# A minibinder against a GyrI-like domain

A tryptophan on one of the target's helices is the landmark of this site, with side chains from two binder helices gathered around its ring. The target is a GyrI-like domain-containing protein from Bacillaceae, and the binder is a 77-residue minibinder. Every structure and every effect on binding here comes from computational prediction, not measurement.

Target sequence: MEIIKLEPFCIVGMKVVCDWRGLSVEMPKAWEEIRNRVMEIENLESNEFYDICLRVQGEEFTQLVGCRVFEINDVPPGMTGVLIPAASYAYFHHLRPENEIADSFGKLHGWVKEQGYTVDPTDFKIQKSSHPQEDGHHLYLRIQNI

Starting binder: NVRVEEFRERLREIEEAFESGSLLVSKVLRKLLKLYSEAKENGMPEELVKEIEDLVNRVMRESEVSPSSIGKFRFED

Folding the sequences together gives this model.
């Protein structure tokens, strides 16, 4: 586990706004749609997919599944362009089964506290799928100075 | 009601497992979401459903679980 700073980057993709009850229905739909429509996105920087929790407000989650672009231009119908600001993250490359990602975020959170950093629970959590030729998921938990 | 008390006992067991760290968070969540689904399906009192929901929210908040993971859980066993 390590601390990484990410420069700002742009994502174009499908936004989902729901509570945890809706996630099991809405997220698979969003994933299927983005996978089928990736060719519509202009200025693609890579073919890696991101799944980002952009905001937590009460029980409401704002999720984004999409791809990095060099610049947000003409956004396809039904998609959203979002700028992810520069920030520091606790980082881990998760190589275990996908249904254990929650446990890796828990370990990452515990490690962050041991390092003396603070995590805002409503802040960004980023999952990046590995490149098709690579295993696993890259996990980023946004951190704050004390 | 015996059936309601059975659900409350299952909920208490899951909460104890979460607090003690004896189960992985992913397993805690799968068990909670299965319990929630069963409670709704069997028409459990809204008070009990609310208690289950409160624990789901607590586990997600305290464990920094990405909502992305919820859509990929399977509610087996």
């Amino acid at each position: 586990m390590e601390i990484i700073k990410l420069e700002p980057f742009c994502i174009v993709g499908m936004k989902v706004v729901c509570d945890w009850r809706g996630l099991s229905v809405e997220m698979p739909k969003a994933w299927e749609e983005i996978r089928n429509r990736v060719m519509e996105i202009e200025n693609l920087e890579s073919n890696e997919f991101y799944d980002i929790c952009l905001r937590v407000q009460g029980e409401e989650f704002t999720q984004l599944v999409g791809c990095r672009v060099f610049e947000i231009n003409d956004v396809p119908p039904g998609m959203t362009g979002v700028l992810i600001p520069a920030a520091s993250y606790a980082y881990f490359h998760h190589l275990r089964p996908e249904n254990e990602i929650a446990d890796s975020f828990g370990k990452l959170h515990g490690w962050v506290k041991e390092q003396g950093y603070t995590v805002d629970p409503t802040d960004f959590k980023i999952q990046k799928s590995s490149h098709p030729q690579e295993d696993g998921h890259h996990l980023y938990l946004r951190i704050q100075n004390i | 009601n015996v059936r309601v008390e059975e659900f409350r006992e299952r909920l208490r067991e899951i909460e104890e497992a979460f607090e003690s760290g004896s189960l992985l968070v992913s397993k805690v969540l799968r068990k909670l979401l299965k319990l929630y689904s069963e409670a709704k399906e069997n028409g459990m009192p809204e008070e009990l459903v609310k208690e289950i929901e409160d624990l789901v929210n607590r586990v997600m908040r305290e464990s920094e679980v990405s909502p992305s993971s919820i859509g990929k859980f399977r509610f087996e066993d």

Binder Leu33, Tyr36, Glu53 and Val56 surround that tryptophan, target Trp20. The start of binder helix 2 hydrogen-bonds to target Asp103, while helix 4 and the loop before it lie against target Asp51, Phe61, Gln63 and Phe105. All edits are to the binder, and residues are the binder's unless marked as the target's. The parent is the best design so far.

## Helices 3 and 4 and the adjoining loops

Trial 1 changes leucine 33 to phenylalanine, methionine 44 to leucine, asparagine 57 to aspartate and lysine 72 to alanine. Relative to the parent, this seems to leave predicted complex formation unaffected. Phe33 and Asp57 still engage target Trp20, but Asp57 puts negative charge near target Glu59, and Lys72's salt bridge to target Glu98 goes. The binder also repositions, obscuring individual effects. The parent stays.

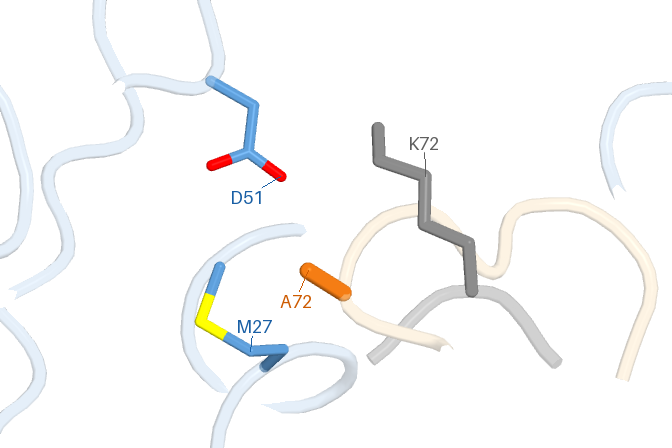
Lysine 72 to alanine near target Met27 and Asp51, with the old binder overlaid on the new pose, the old side chain gray, the new one orange and target residues blue. Each close-up shows one of several predicted models, with close polar atoms joined by dashes; the text follows the consensus of the predictions, so the two can differ.

Trial 2 takes serine 66 to asparagine. So, variant versus parent: the variant is predicted to bind tighter. Serine only rests against target Phe105. Asparagine keeps that contact and hydrogen-bonds to target Gln63, Gln127 and the Asp51 backbone. Its longer amide, both donor and acceptor, probably reaches partners that a hydroxyl cannot. Asn66 is carried forward.

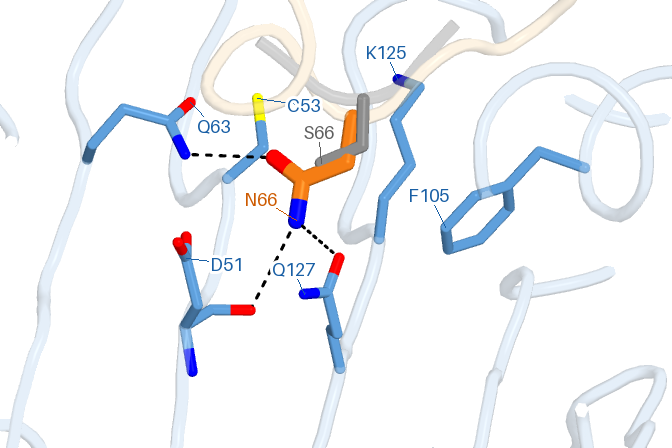
Serine 66 to asparagine, among target Asp51, Gln63, Phe105 and Gln127.

Trial 3 combines lysine 50 to arginine, glutamate 53 to alanine, aspartate 54 to glutamate and glycine 71 to lysine. Here's my read: probably a loss in predicted affinity. Ala53 still meets target Trp20 but gives up the salt bridge to target Arg21. The other positions have glancing contacts at most, so I suspect the lost polar group, though nothing isolates it.

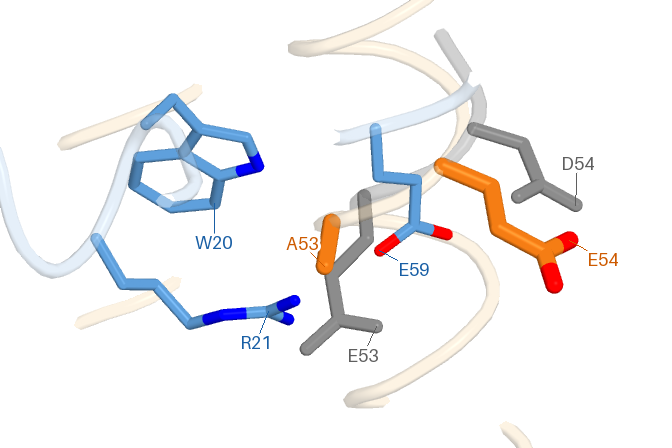
Glutamate 53 to alanine and aspartate 54 to glutamate, with target Trp20, Arg21 and Glu59.

Trial 4 changes leucine 24 to serine, proline 67 to alanine, isoleucine 70 to phenylalanine and lysine 72 to alanine. Computed affinity turns out lower. Ser24 gains a hydrogen bond to target Asp103, but Ala67 trades proline's contacts with target Cys53 and Gln63 for target Leu23. Phe70 finds no lasting partner, and the bridge to target Glu98 disappears. Several edits may share the cost.

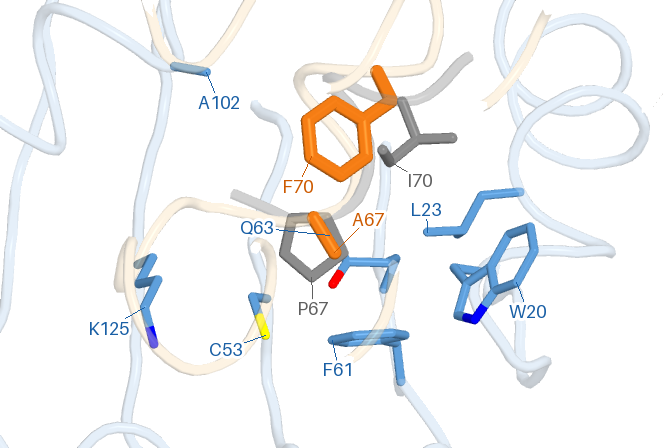
Proline 67 to alanine and isoleucine 70 to phenylalanine, with target Trp20, Leu23, Cys53, Phe61 and Gln63.

In trial 5, phenylalanine 73 to threonine seems to disfavor the modelled complex relative to the parent. The ring, in the loop after helix 4, lies against target Ala102, whereas threonine makes no consistent contact. Presumably it is too short to cover that small hydrophobic patch.

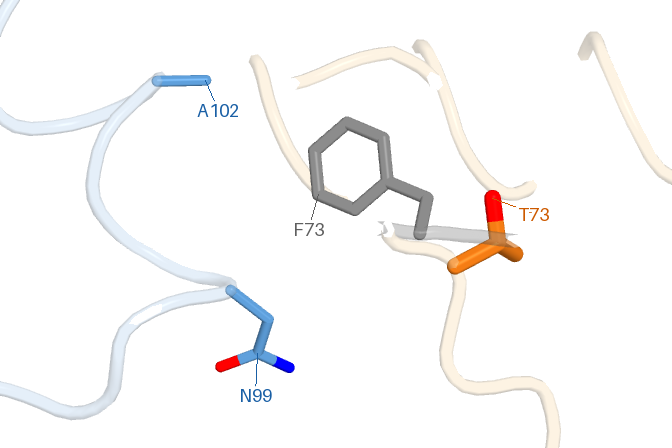
Phenylalanine 73 to threonine, beside target Asn99 and Ala102.

Trial 6 takes glutamate 64 to glycine. Against the parent, this variant is expected to bind tighter. The loop glutamate leans on target His109, Val119, Pro121 and Leu141, while glycine only grazes the area. Contact alone doesn't explain the gain. Perhaps a carboxylate is costly to bury here, or glycine lets the loop turn more easily. Gly64 joins the parent.

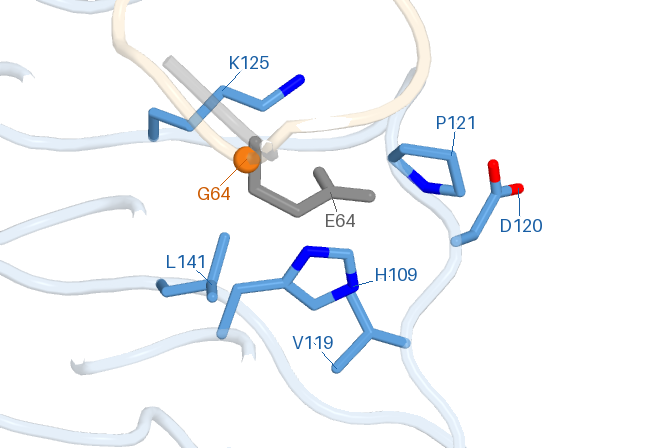
Glutamate 64 to glycine, with target His109, Val119, Pro121 and Leu141.

## The target's Asp103 helix and the surface beside it

Trial 7 changes serine 26 to asparagine. My read is a probable loss in computed affinity. Serine holds target Asp103 through both backbone and hydroxyl. Asparagine keeps the backbone bond, but its side chain goes to the backbone of target Asn99, and Asn66 loses its bond to target Gln127. The short hydroxyl seems better placed for the carboxylate.

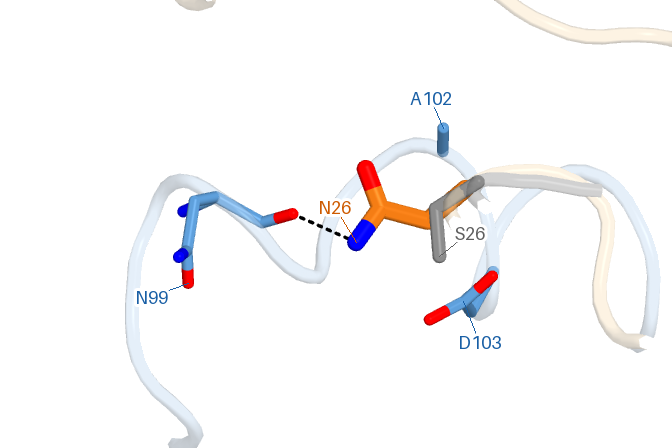
Serine 26 to asparagine, with target Asn99, Ala102 and Asp103.

In trial 8, predicted affinity following serine 63 to asparagine turns out essentially unchanged. Serine, at the end of helix 3, skims target Gly106, while asparagine settles against it with a backbone-to-backbone hydrogen bond. Other contacts appear, but Ile70 leaves target Leu23. The edit is not kept.

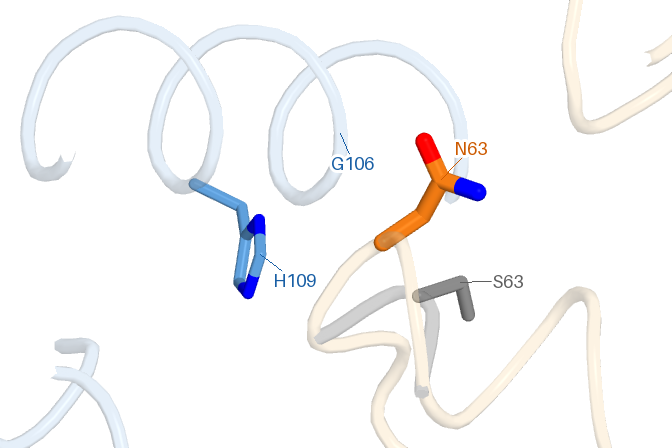
Serine 63 to asparagine, near target Gly106 and His109.

Trial 9 combines asparagine 57 to tyrosine, proline 67 to serine, serine 68 to asparagine and phenylalanine 75 to threonine. Relative to the parent, these seem to strongly disfavor predicted complex formation. Tyr57 adds contact with target Trp20 and Phe61, but position 67 stops nestling against target Cys53 and Phe61, and positions 66 and 68 lose their hydrogen bonds to target Asp51. I suspect that disrupted network, without being able to blame a single edit.

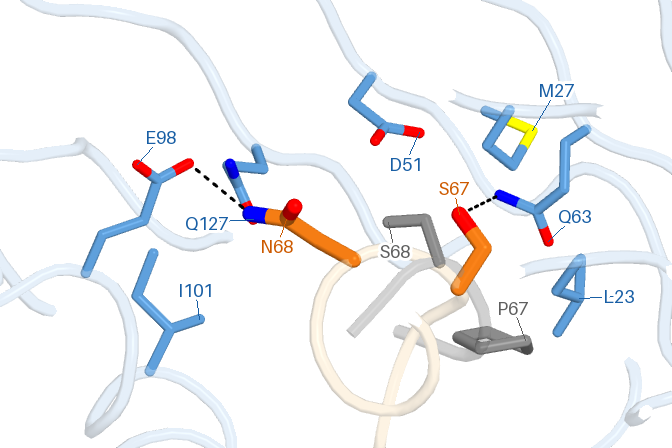
Proline 67 to serine and serine 68 to asparagine, with target Leu23, Met27, Asp51, Gln63 and Gln127.

Trial 10 takes isoleucine 70 to leucine. So, variant versus parent: they are predicted to bind about the same. Both isomers touch target Trp20 and Leu23 from helix 4, suggesting that the branch point matters little. Pro67 picks up target Leu23 while Asn66 loses its bond to target Gln127. Isoleucine stays.

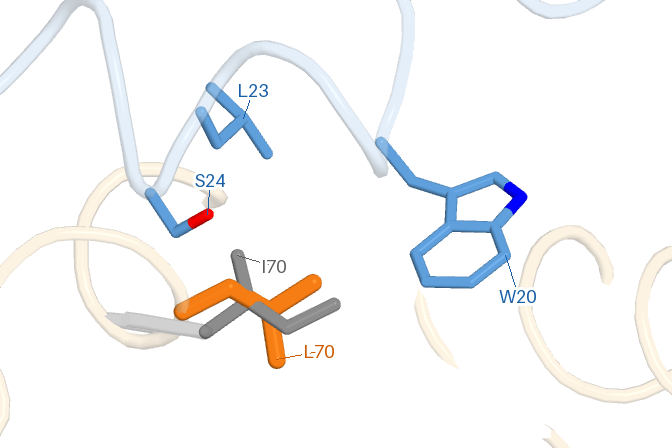
Isoleucine 70 to leucine, with target Trp20, Leu23 and Ser24.

Here's my read on trial 11, leucine 24 to arginine: probably no real difference in modelled affinity. Arginine preserves this loop's contact with target Asp103 and adds a salt bridge. The attraction may only repay the cost of stripping water from the charges. Leucine stays.

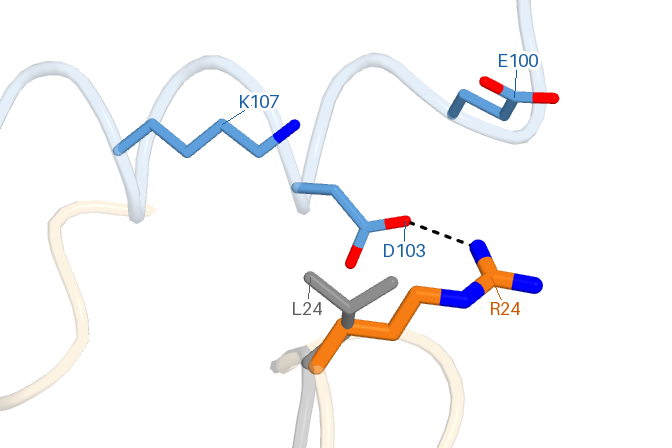
Leucine 24 to arginine, near target Glu100, Asp103 and Lys107.

## The Trp20 patch and the loops along the site

Trial 12 changes valine 25 to leucine, glutamate 53 to serine, phenylalanine 75 to lysine and glutamate 76 to threonine. Predicted affinity turns out higher. Ser53 replaces the salt bridge to target Arg21 with hydrogen bonds to target Trp20 and Arg21, although Lys50 loses a bridge to target Glu59. Leu25 retains the backbone bond to target Asp103, and positions 75 and 76 still lack stable contacts. Ser53 is a plausible but unproven contributor, and all four edits go forward.

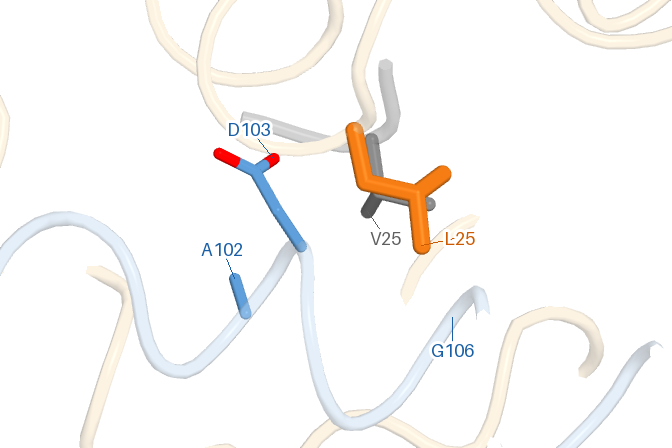
Valine 25 to leucine, with target Ala102, Asp103 and Gly106.

In trial 13, asparagine 42 to serine seems to leave modelled complex formation unaffected relative to the new parent. Neither side chain engages the target from this part of helix 2. Arg61 gains a contact with target Val56 to no evident benefit, and the parent stands.

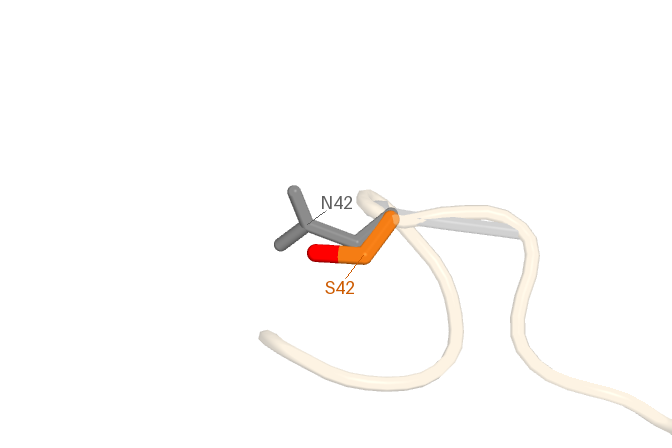
Asparagine 42 to serine, with no target residue near enough to draw.

Trial 14 combines lysine 50 to leucine, aspartate 54 to valine, valine 65 to phenylalanine and lysine 72 to alanine. Against the parent, the variant is predicted to bind more weakly. Val54 removes a like charge near target Glu59, but Ala72 forfeits the bridge to target Glu98. Phe65 leaves target Ala102 for target Leu23, Ser24 and Met27, and Asn66 loses touch with target Lys125. A rearranged loop or the missing bridge could be responsible.

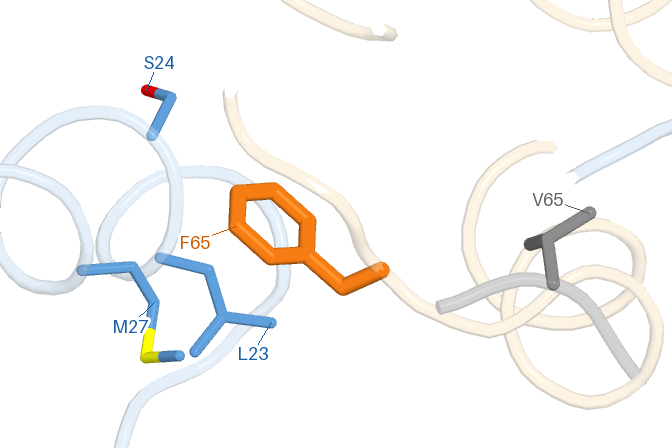
Valine 65 to phenylalanine near target Leu23, Ser24 and Met27, with the old binder overlaid on the new pose.

Trial 15 returns glycine 64 to glutamate. I read this as a probable loss in predicted affinity. Glutamate regains target His109, Val119 and Leu141 and even forms a salt bridge with target Lys125, but Glu62 loses its backbone hydrogen bond to target His109. Together with trial 6, this suggests that the loop sits better without this side chain.

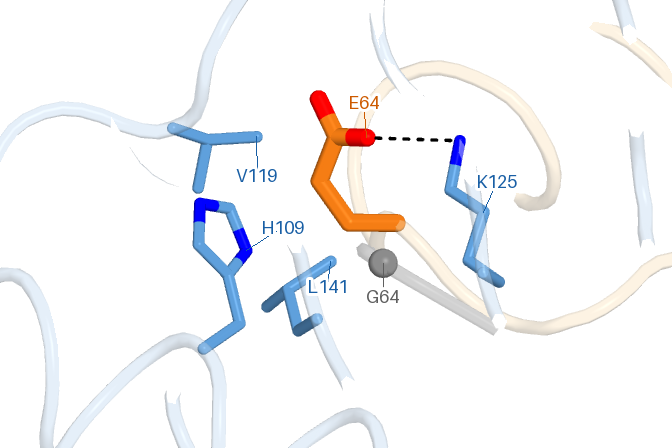
Glycine 64 to glutamate, with target His109, Val119, Lys125 and Leu141.

## The contact faces of helices 3 and 4

Trial 16 repeats serine 63 to asparagine on the current parent. Computed affinity again turns out about unchanged. This time asparagine, like serine, merely brushes target Phe105, Gly106 and His109, and some packing elsewhere slips. Its earlier backbone bond apparently depends on context. Serine stays.

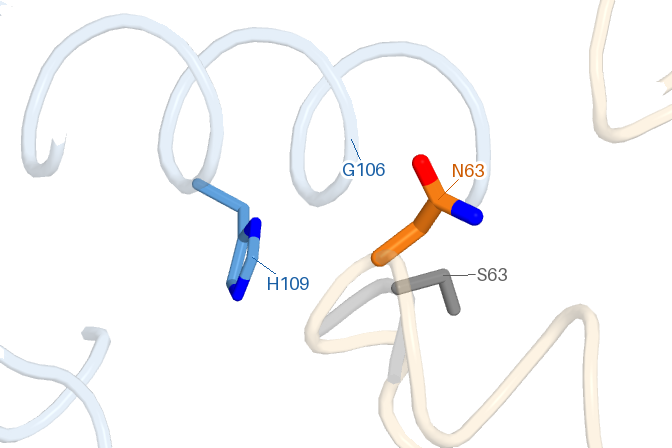
Serine 63 to asparagine, beside target Gly106 and His109.

In trial 17, valine 56 to lysine seems to heavily disfavor the predicted complex relative to the parent. Lysine still lies against target Trp20 and adds a salt bridge to target Glu59. However, Ser53 abandons target Trp20 and Arg21 and also bonds to that glutamate. A long, charged side chain probably upsets the close fit around the indole.

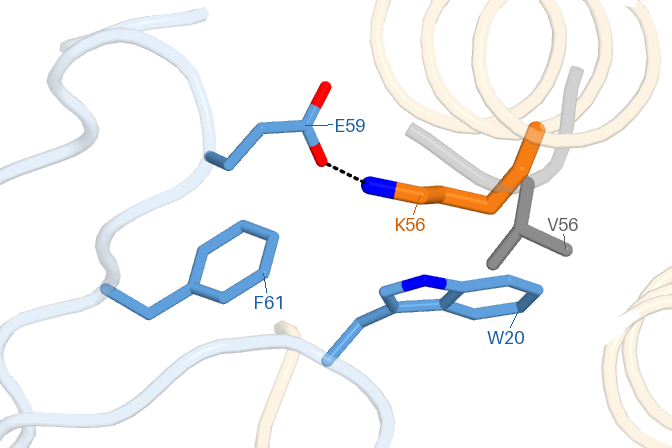
Valine 56 to lysine, with target Trp20, Glu59 and Phe61.

Trial 18 takes serine 69 to alanine. So, variant versus parent: expected binding is about the same. Serine lightly touches target Ile101 and Ala102, while alanine sits more firmly on the latter, and Lys72 loses target Asn99. The hydroxyl looks dispensable, but the edit is not kept.

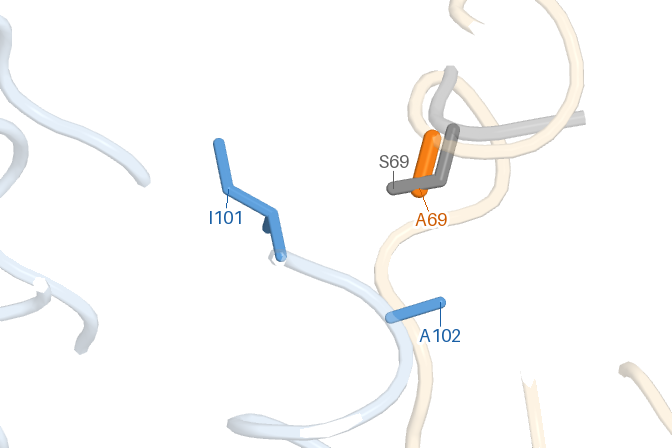
Serine 69 to alanine, near target Ile101 and Ala102.

My read on trial 19, valine 56 to isoleucine: probably no real difference in predicted affinity. Isoleucine keeps the contact with target Trp20 and, unlike lysine, leaves Ser53's bonds intact. An extra carbon seems tolerable when the side chain stays branched and nonpolar. Valine stays.

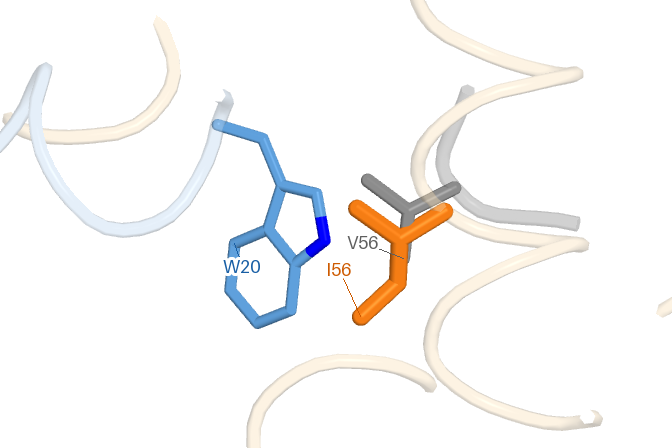
Valine 56 to isoleucine, against target Trp20.

## The whole interface

The best design is the one from trial 12, predicted to bind far better than the start. It carries Leu25, Ser53, Gly64, Asn66, Lys75 and Thr76.

Final binder: NVRVEEFRERLREIEEAFESGSLLLSKVLRKLLKLYSEAKENGMPEELVKEISDLVNRVMRESGVNPSSIGKFRKTD

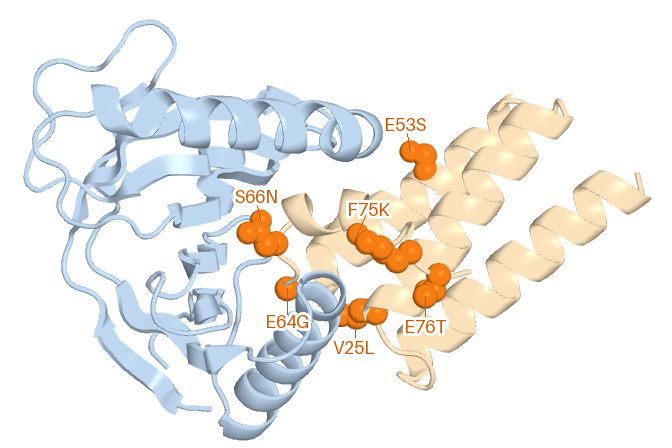
The final complex, with the target pale blue, the binder pale orange and side chains that differ from the start as orange spheres.

The predictions favor a hydrophobic collar around target Trp20, built from Leu33, Tyr36, valine or isoleucine at 56, and isoleucine or leucine at 70, with Ser53 supplying hydrogen bonds. They favor a short hydroxyl at 26 for target Asp103, and phenylalanine at 73 over target Ala102. The clearest gains are glycine at 64 and asparagine at 66, which bonds to target Asp51, Gln63 and Gln127. Pro67, Ser68 and Lys72 look worth keeping, although they, like Ser53, are tested only in combination.

The predictions argue against lysine at 56, glutamate at 64, asparagine at 26 and threonine at 73. They also give little reason to chase salt bridges, since new ones at 24, 56 and 64 bring no computed gain. What they favor is nonpolar cover for the tryptophan and neutral polar side chains just long enough to reach their partners.